# Fitting a minibinder to a Levilactobacillus helix-turn-helix protein

A binder at this site has to cover hydrophobic side chains while also accommodating the polar groups among them. The target is a helix-turn-helix domain-containing protein from Levilactobacillus, and its surface here mixes leucine, isoleucine and tryptophan with histidine, glutamine, threonine, arginine and exposed loop backbone. Burying a polar group costs its hydrogen bonds to water, so shape and polarity have to be matched together.

Target sequence: MDKVQITLEAARHNAGYSQKQAAAHLGIHYQTLAAWERDSSNVGIKTIERLSQLYQIPKDYLFLVIKTNLFVLCGNRLID

Starting 65-residue binder: SHLSPEERRQKRIRDLHGDIPDMKRFIAEKKREIPPGDKEQQGFLAATIQTLEDSERELARLEAQ

Predicted structure:
């Protein structure tokens, strides 16, 4: 896989938003966005599409982060 | 940072004690503002409610140690 991938946190920083600013655009509490940045396993496709629009980055570049006890597992599955 | 594991635990407990009431207030406000038919915003509200529930469970686990 040669495609460049970035995390939700990195995409937010690149777009110039604080967590509070980005969360306000979505209508969520900033702690929800913080939770998604730590563990993206429960972020649905519609939410990823909204983040892609907000951060102005194609959704294929968004790299889902699944945090475990010892490691951040960075999973990128083919699009589903 | 260079916090010990116990210091990180205690900081997390303090943060949760502040965050949980703030999330409850936010949820109450959004319930009044969001029309029942707005599926997108109702879904985002549900996401915040899930975060609150997860936070309450985390706080209970940390304080039970």

Nothing here is measured in a lab: all structures and outcomes are computed. Each candidate carries one edit to the parent, the best design up to that point. The binder meets the target with helices 1 and 2.

## 1. p.Asp22Glu

Asp22, in binder helix 1, hydrogen-bonds to the target's loop residue His29. With glutamate here, predicted binding is greatly weakened relative to the parent. No reliable pose emerges. The charge is the same, so the extra methylene probably puts the carboxylate out of register with the histidine.

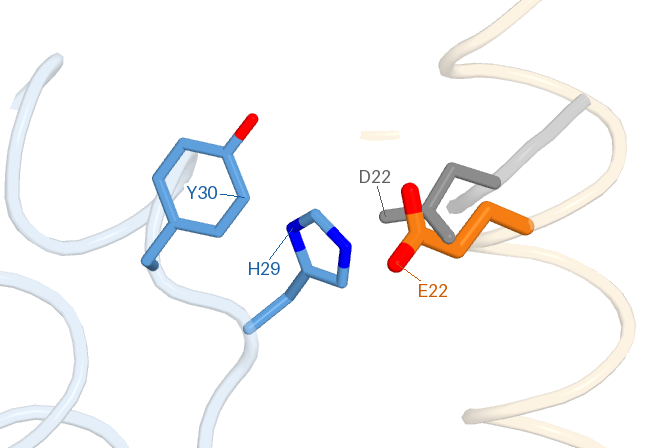
Close-up of p.Asp22Glu near target His29 and Tyr30, with the old side chain in gray, the new one in orange and target residues in blue. Throughout, dashed lines are the polar contacts of just the one model drawn; the text goes by what most predictions agree on, which may be fewer bonds.

## 2. p.Thr51Ser

Thr51, in binder helix 2, rests against target Gln31 and Thr32 and hydrogen-bonds to the latter. Against the parent, the serine candidate is predicted to bind far more weakly. Its placement on the target is uncertain. Serine keeps the hydroxyl but lacks the methyl, which suggests that packing matters here.

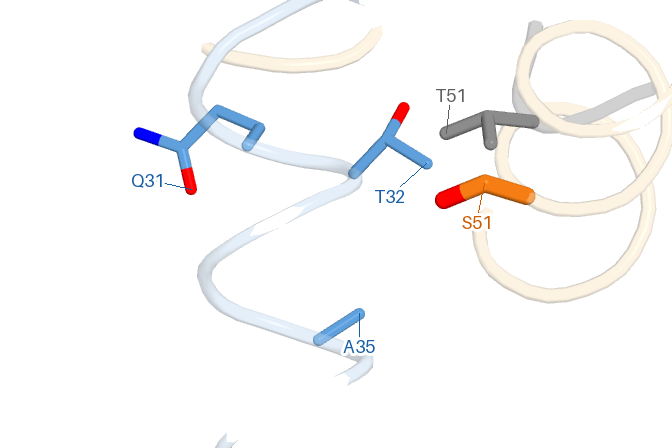
p.Thr51Ser beside target Gln31, Thr32 and Ala35.

## 3. p.Ala47Phe

Binder Ala47, in helix 2, only grazes target Thr32 and Trp36. The predicted affinity with phenylalanine trails the parent's by a wide margin. No dependable complex is obtained. What looks like a gap to fill may be too shallow for an aromatic ring.

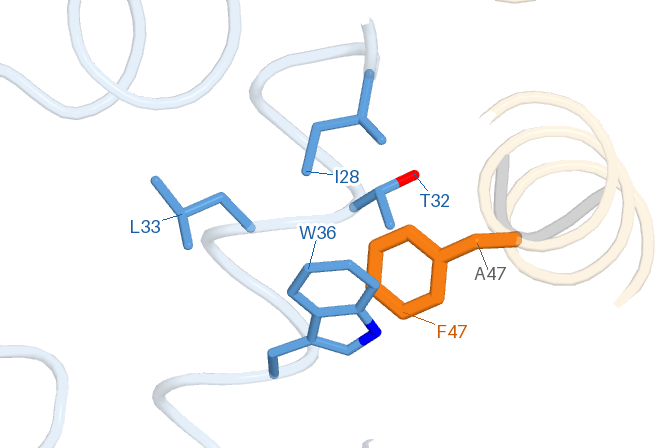
p.Ala47Phe overlaid on the parent's pose, with target Ile28, Thr32, Leu33 and Trp36.

## 4. p.Arg12Glu

Arg12, in binder helix 1, lies near a like charge, target Arg38. Reversing the binder's charge here greatly weakens predicted binding, and the docking becomes uncertain. Simple electrostatics would favor glutamate, so the contacts leave this result unexplained.

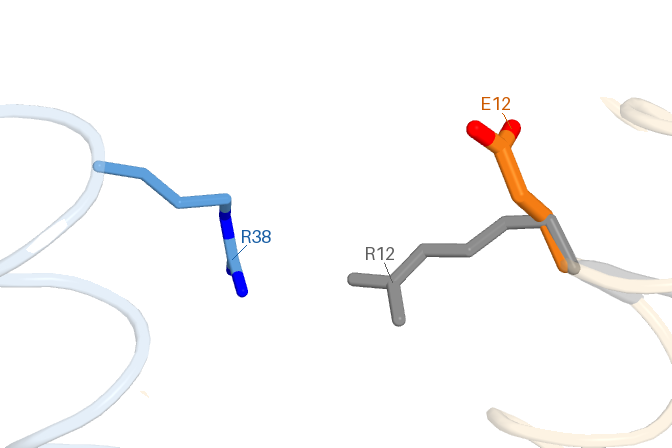
p.Arg12Glu overlaid on the parent's pose, with target Arg38.

## 5. p.Met23Tyr

Met23, in binder helix 1, lies against target His29. Compared with the parent, the tyrosine candidate is computed to be a much weaker binder. It has no well-defined pose. Flexible methionine can mold itself around the histidine, where a broad, rigid ring probably cannot.

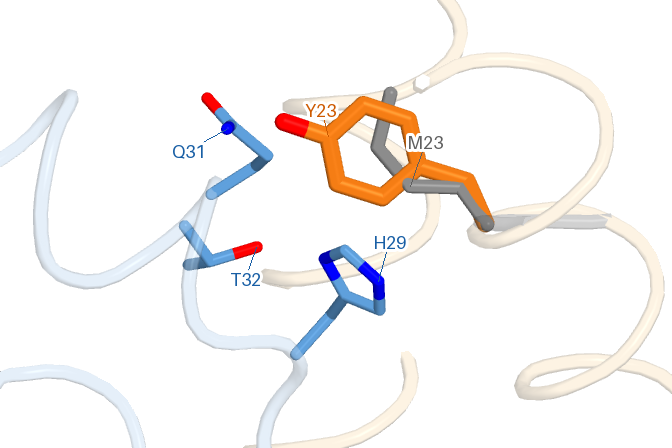
p.Met23Tyr overlaid on the parent's pose, with target His29, Gln31 and Thr32.

## 6. p.Gln50Lys

Gln50, in binder helix 2, makes no consistent contact with the target. The predicted affinity with lysine exceeds the parent's, and this candidate becomes the new parent. Lys50 has no lasting target contact either. An effect on the binder's own helix or charge balance is possible, but the interface offers no explanation.

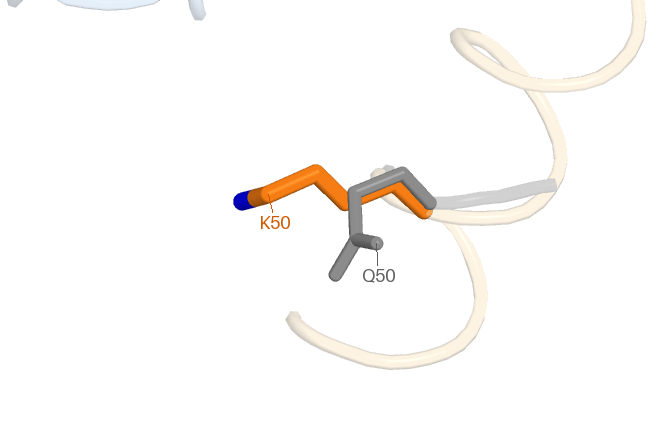
p.Gln50Lys, with no target residue close enough to be drawn.

## 7. p.Ser55Tyr

Ser55, further along binder helix 2, likewise has no regular partner on the target. With tyrosine, predicted binding is greatly weakened relative to the Lys50 parent.

Tyr55 hydrogen-bonds to target Glu9 and to the backbone of Ala10, and also leans on Ala10. However, the binder shifts, and its Thr51 no longer packs against target Gln31. The new contacts apparently fail to repay the disturbance to the original fit.

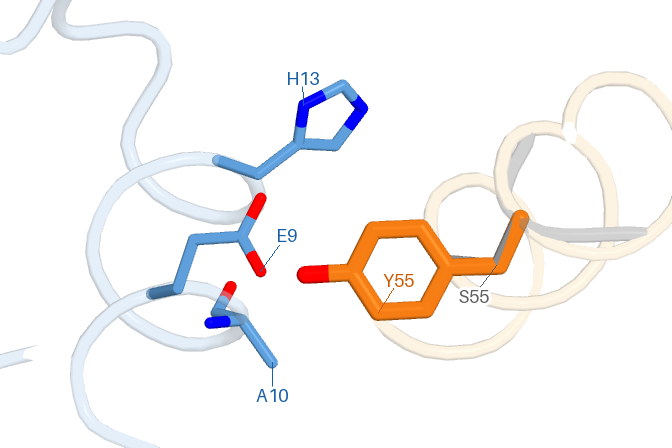
p.Ser55Tyr near target Glu9, Ala10 and His13, with the old binder overlaid on the new pose.

## 8. p.Asp22Leu

This edit replaces binder Asp22, the hydrogen-bond partner of target His29, with a nonpolar residue of similar shape. Against the parent, predicted binding is far weaker. No trustworthy pose is found. Leucine cannot make the bond, and together with the glutamate result this suggests a need for both polarity and short reach.

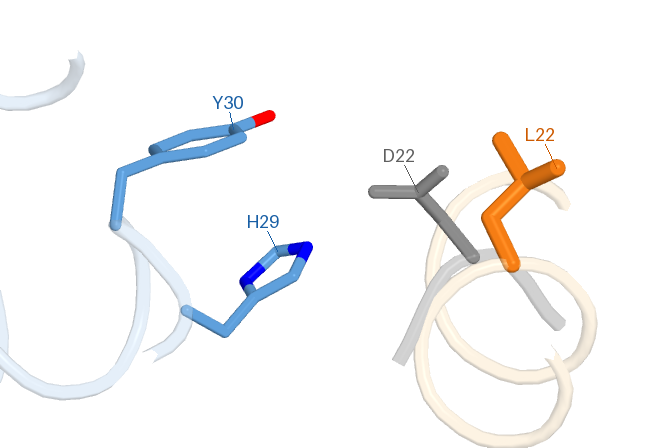
p.Asp22Leu overlaid on the parent's pose, with target His29 and Tyr30.

## 9. p.Ala47Arg

In the current parent, binder Ala47 sits against target Trp36. The expected affinity with arginine falls far short of the parent's, and the complex is poorly defined. Arginine can stack on tryptophan, but it needs room to do so. Two chemically different large residues fare alike here, which points to crowding.

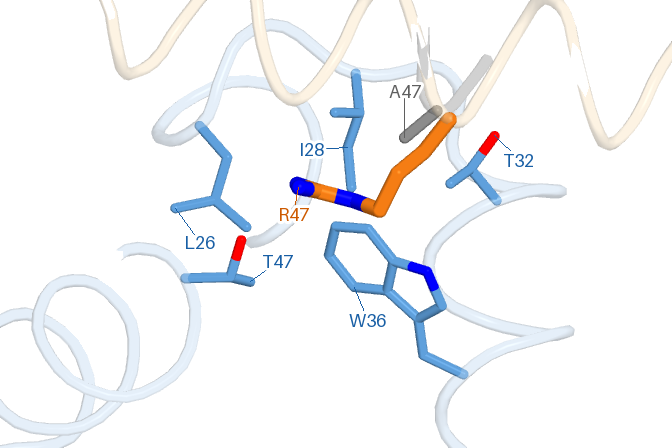
p.Ala47Arg overlaid on the parent's pose, with target Leu26, Ile28, Thr32, Trp36 and Thr47.

## 10. p.Glu40Ile

Glu40, in binder helix 2, forms a salt bridge with target Arg50. Isoleucine greatly weakens predicted binding relative to the parent, leaving no convincing pose. Losing the charge pair may contribute, as may putting a hydrophobic, β-branched residue in a polar setting.

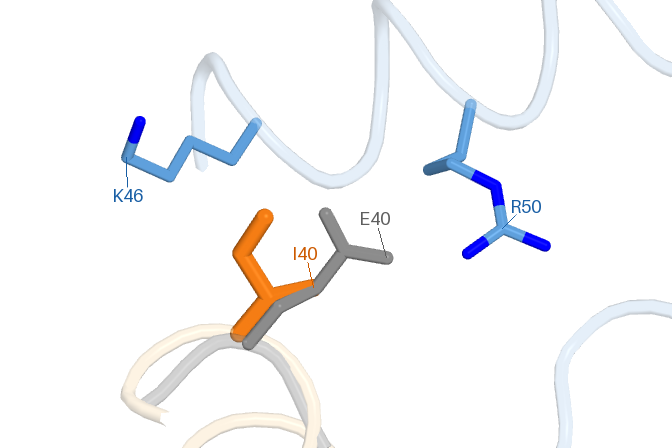
p.Glu40Ile near target Lys46 and Arg50.

## 11. p.Thr48Asp

Thr48, in binder helix 2, hydrogen-bonds to target Thr32 and to the backbone of His29. Against the parent, the aspartate candidate is predicted to bind more strongly. It becomes the parent, carrying both Lys50 and Asp48.

Asp48 keeps both hydrogen bonds and adds packing against target Ile28. Elsewhere, binder Met23 gains contact with target Gln31, and binder Lys30 bonds to the backbone of target Gly27. A short carboxylate is well suited to accepting bonds from a backbone NH and a hydroxyl, and it may seat both helices more snugly around the loop.

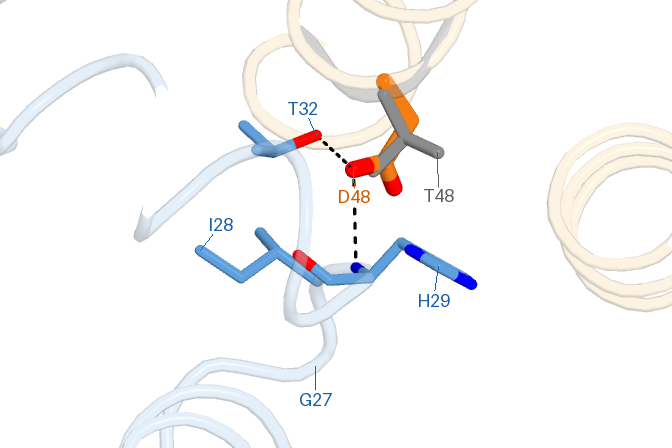
p.Thr48Asp beside target Gly27, Ile28, His29 and Thr32.

## 12. p.Asp19Tyr

Asp19, in binder helix 1, both touches and hydrogen-bonds to target Gln31. The predicted affinity with tyrosine roughly equals the parent's, so Asp19 stays. Tyr19 makes the same two kinds of contact. The position appears to have room for different shapes and no strict need for a negative charge.

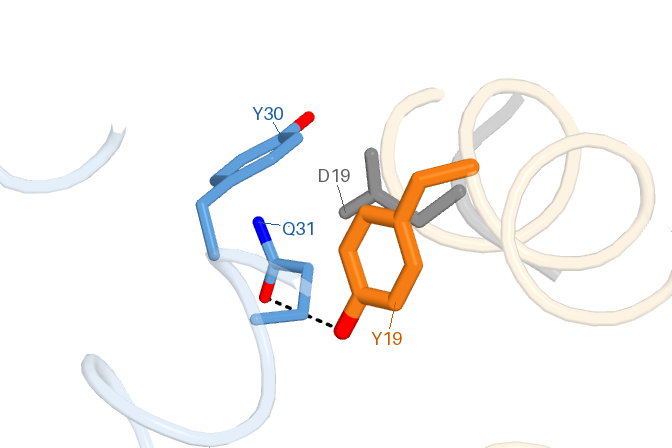
p.Asp19Tyr beside target Tyr30 and Gln31.

## 13. p.Asp48Ala

Binder Asp48 contacts target Ile28 and bonds to Thr32 and the His29 backbone. Trimming it to alanine greatly weakens predicted binding relative to the parent. The binder has no reliable placement. A methyl group can make neither bond, likely leaving the target's polar groups without a partner.

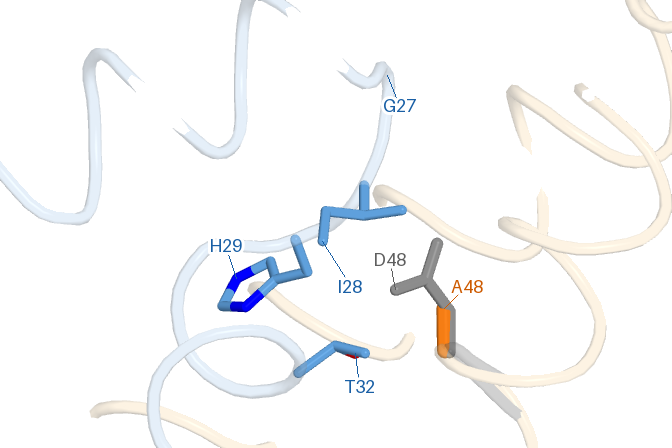
p.Asp48Ala overlaid on the parent's pose, with target Gly27, Ile28, His29 and Thr32.

## 14. p.Thr51Glu

Binder Thr51 still packs against target Gln31 and Thr32, with a hydrogen bond to Thr32. Against the parent, glutamate gives about equivalent predicted binding, and the edit is not kept.

Glu51 preserves the packing without the hydrogen bond. Its methylenes may supply the surface that serine lacks, making packing look like the main job here, although serine is tested on an earlier parent.

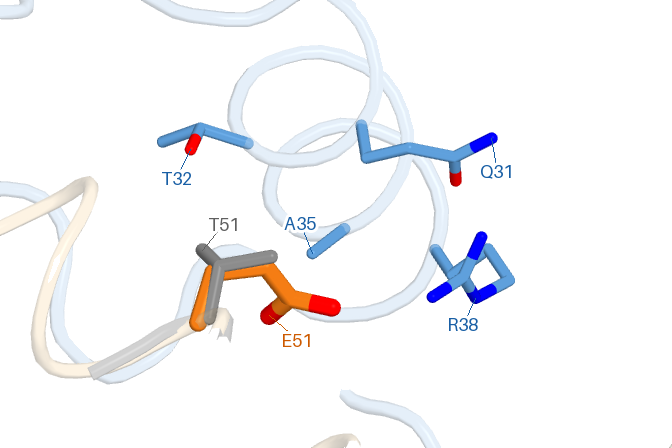
p.Thr51Glu near target Gln31, Thr32, Ala35 and Arg38.

## 15. p.Phe44Tyr

Phe44, in binder helix 2, nestles among target Leu26, Ile28, Trp36 and Thr47. The computed affinity with tyrosine about matches the parent's, so Phe44 remains. Tyr44 touches the same four residues, though binder Gln41 loses its hydrogen bond to the target's Leu26 backbone. The shared ring probably does the work, with no net return from the hydroxyl.

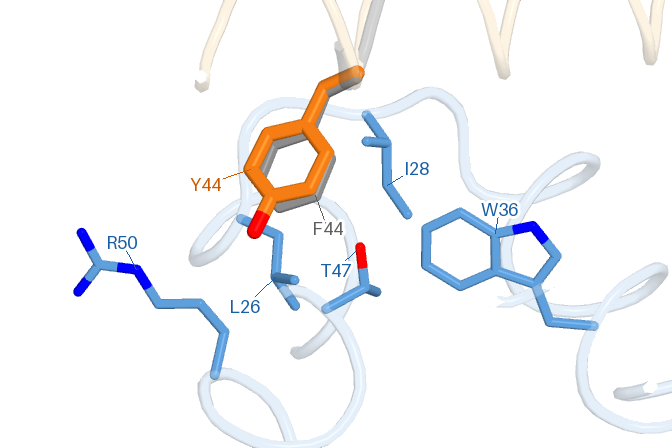
p.Phe44Tyr among target Leu26, Ile28, Trp36, Thr47 and Arg50.

## 16. p.Asp48Met

This edit puts a longer, nonpolar side chain in place of binder Asp48, which touches target Ile28 and bonds to Thr32 and the His29 backbone. Predicted binding is greatly weakened relative to the parent, and no credible pose results. With alanine and methionine both far behind, hydrophobic contact seems unable to replace the bonds that threonine and aspartate make.

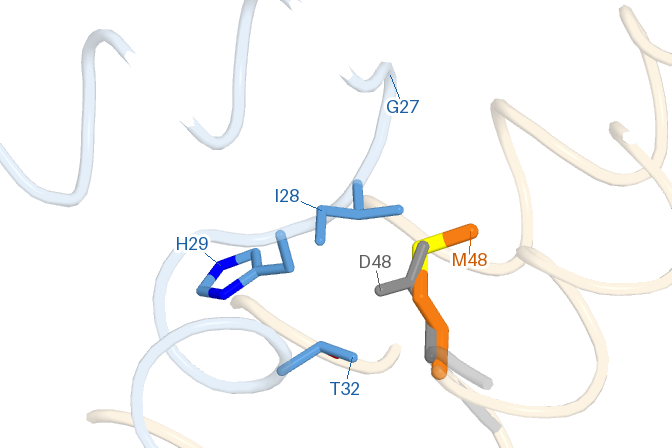
p.Asp48Met overlaid on the parent's pose, with target Gly27, Ile28, His29 and Thr32.

## The best design and what the target wants

The best design is candidate 11, which combines p.Gln50Lys and p.Thr48Asp. It is predicted to bind far better than the starting design, with a confidently modelled interface.

Final sequence: SHLSPEERRQKRIRDLHGDIPDMKRFIAEKKREIPPGDKEQQGFLAADIKTLEDSERELARLEAQ

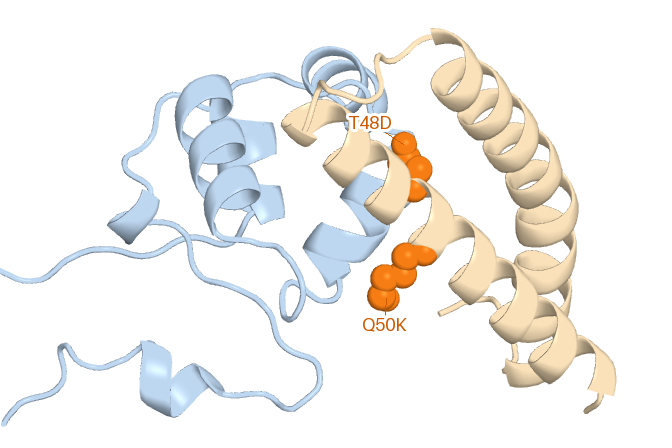
The whole final complex, with the target in pale blue, the binder in pale orange and the side chains that differ from the start as orange spheres.

The predictions favor short polar side chains aimed at the target's Gly27–His29 loop and nearby Thr32. Binder position 48 does best with aspartate, bonding to the His29 backbone and Thr32, and position 22 with aspartate facing His29. Binder Met23 and Phe26 pack around the histidine, while Lys30 and Gln41 bond to the target backbone, though Phe26, Lys30 and Gln41 are never varied.

Next to this polar center, an aromatic ring at binder position 44 covers target Leu26, Ile28, Trp36 and Thr47, with phenylalanine and tyrosine about equal. Position 51 appears to need enough side chain to pack against target Gln31 and Thr32, and position 19 accepts either aspartate or tyrosine as a partner for Gln31. The predictions also favor keeping binder Lys50, Arg12 and Glu40, for reasons the contacts do not settle: even Glu40's salt bridge is absent from the final model.

The changes to avoid, by these predictions, are bulk at binder position 47, tyrosine at 23 or 55, serine at 51, a longer acid at 22, and nonpolar residues at 22 or 48.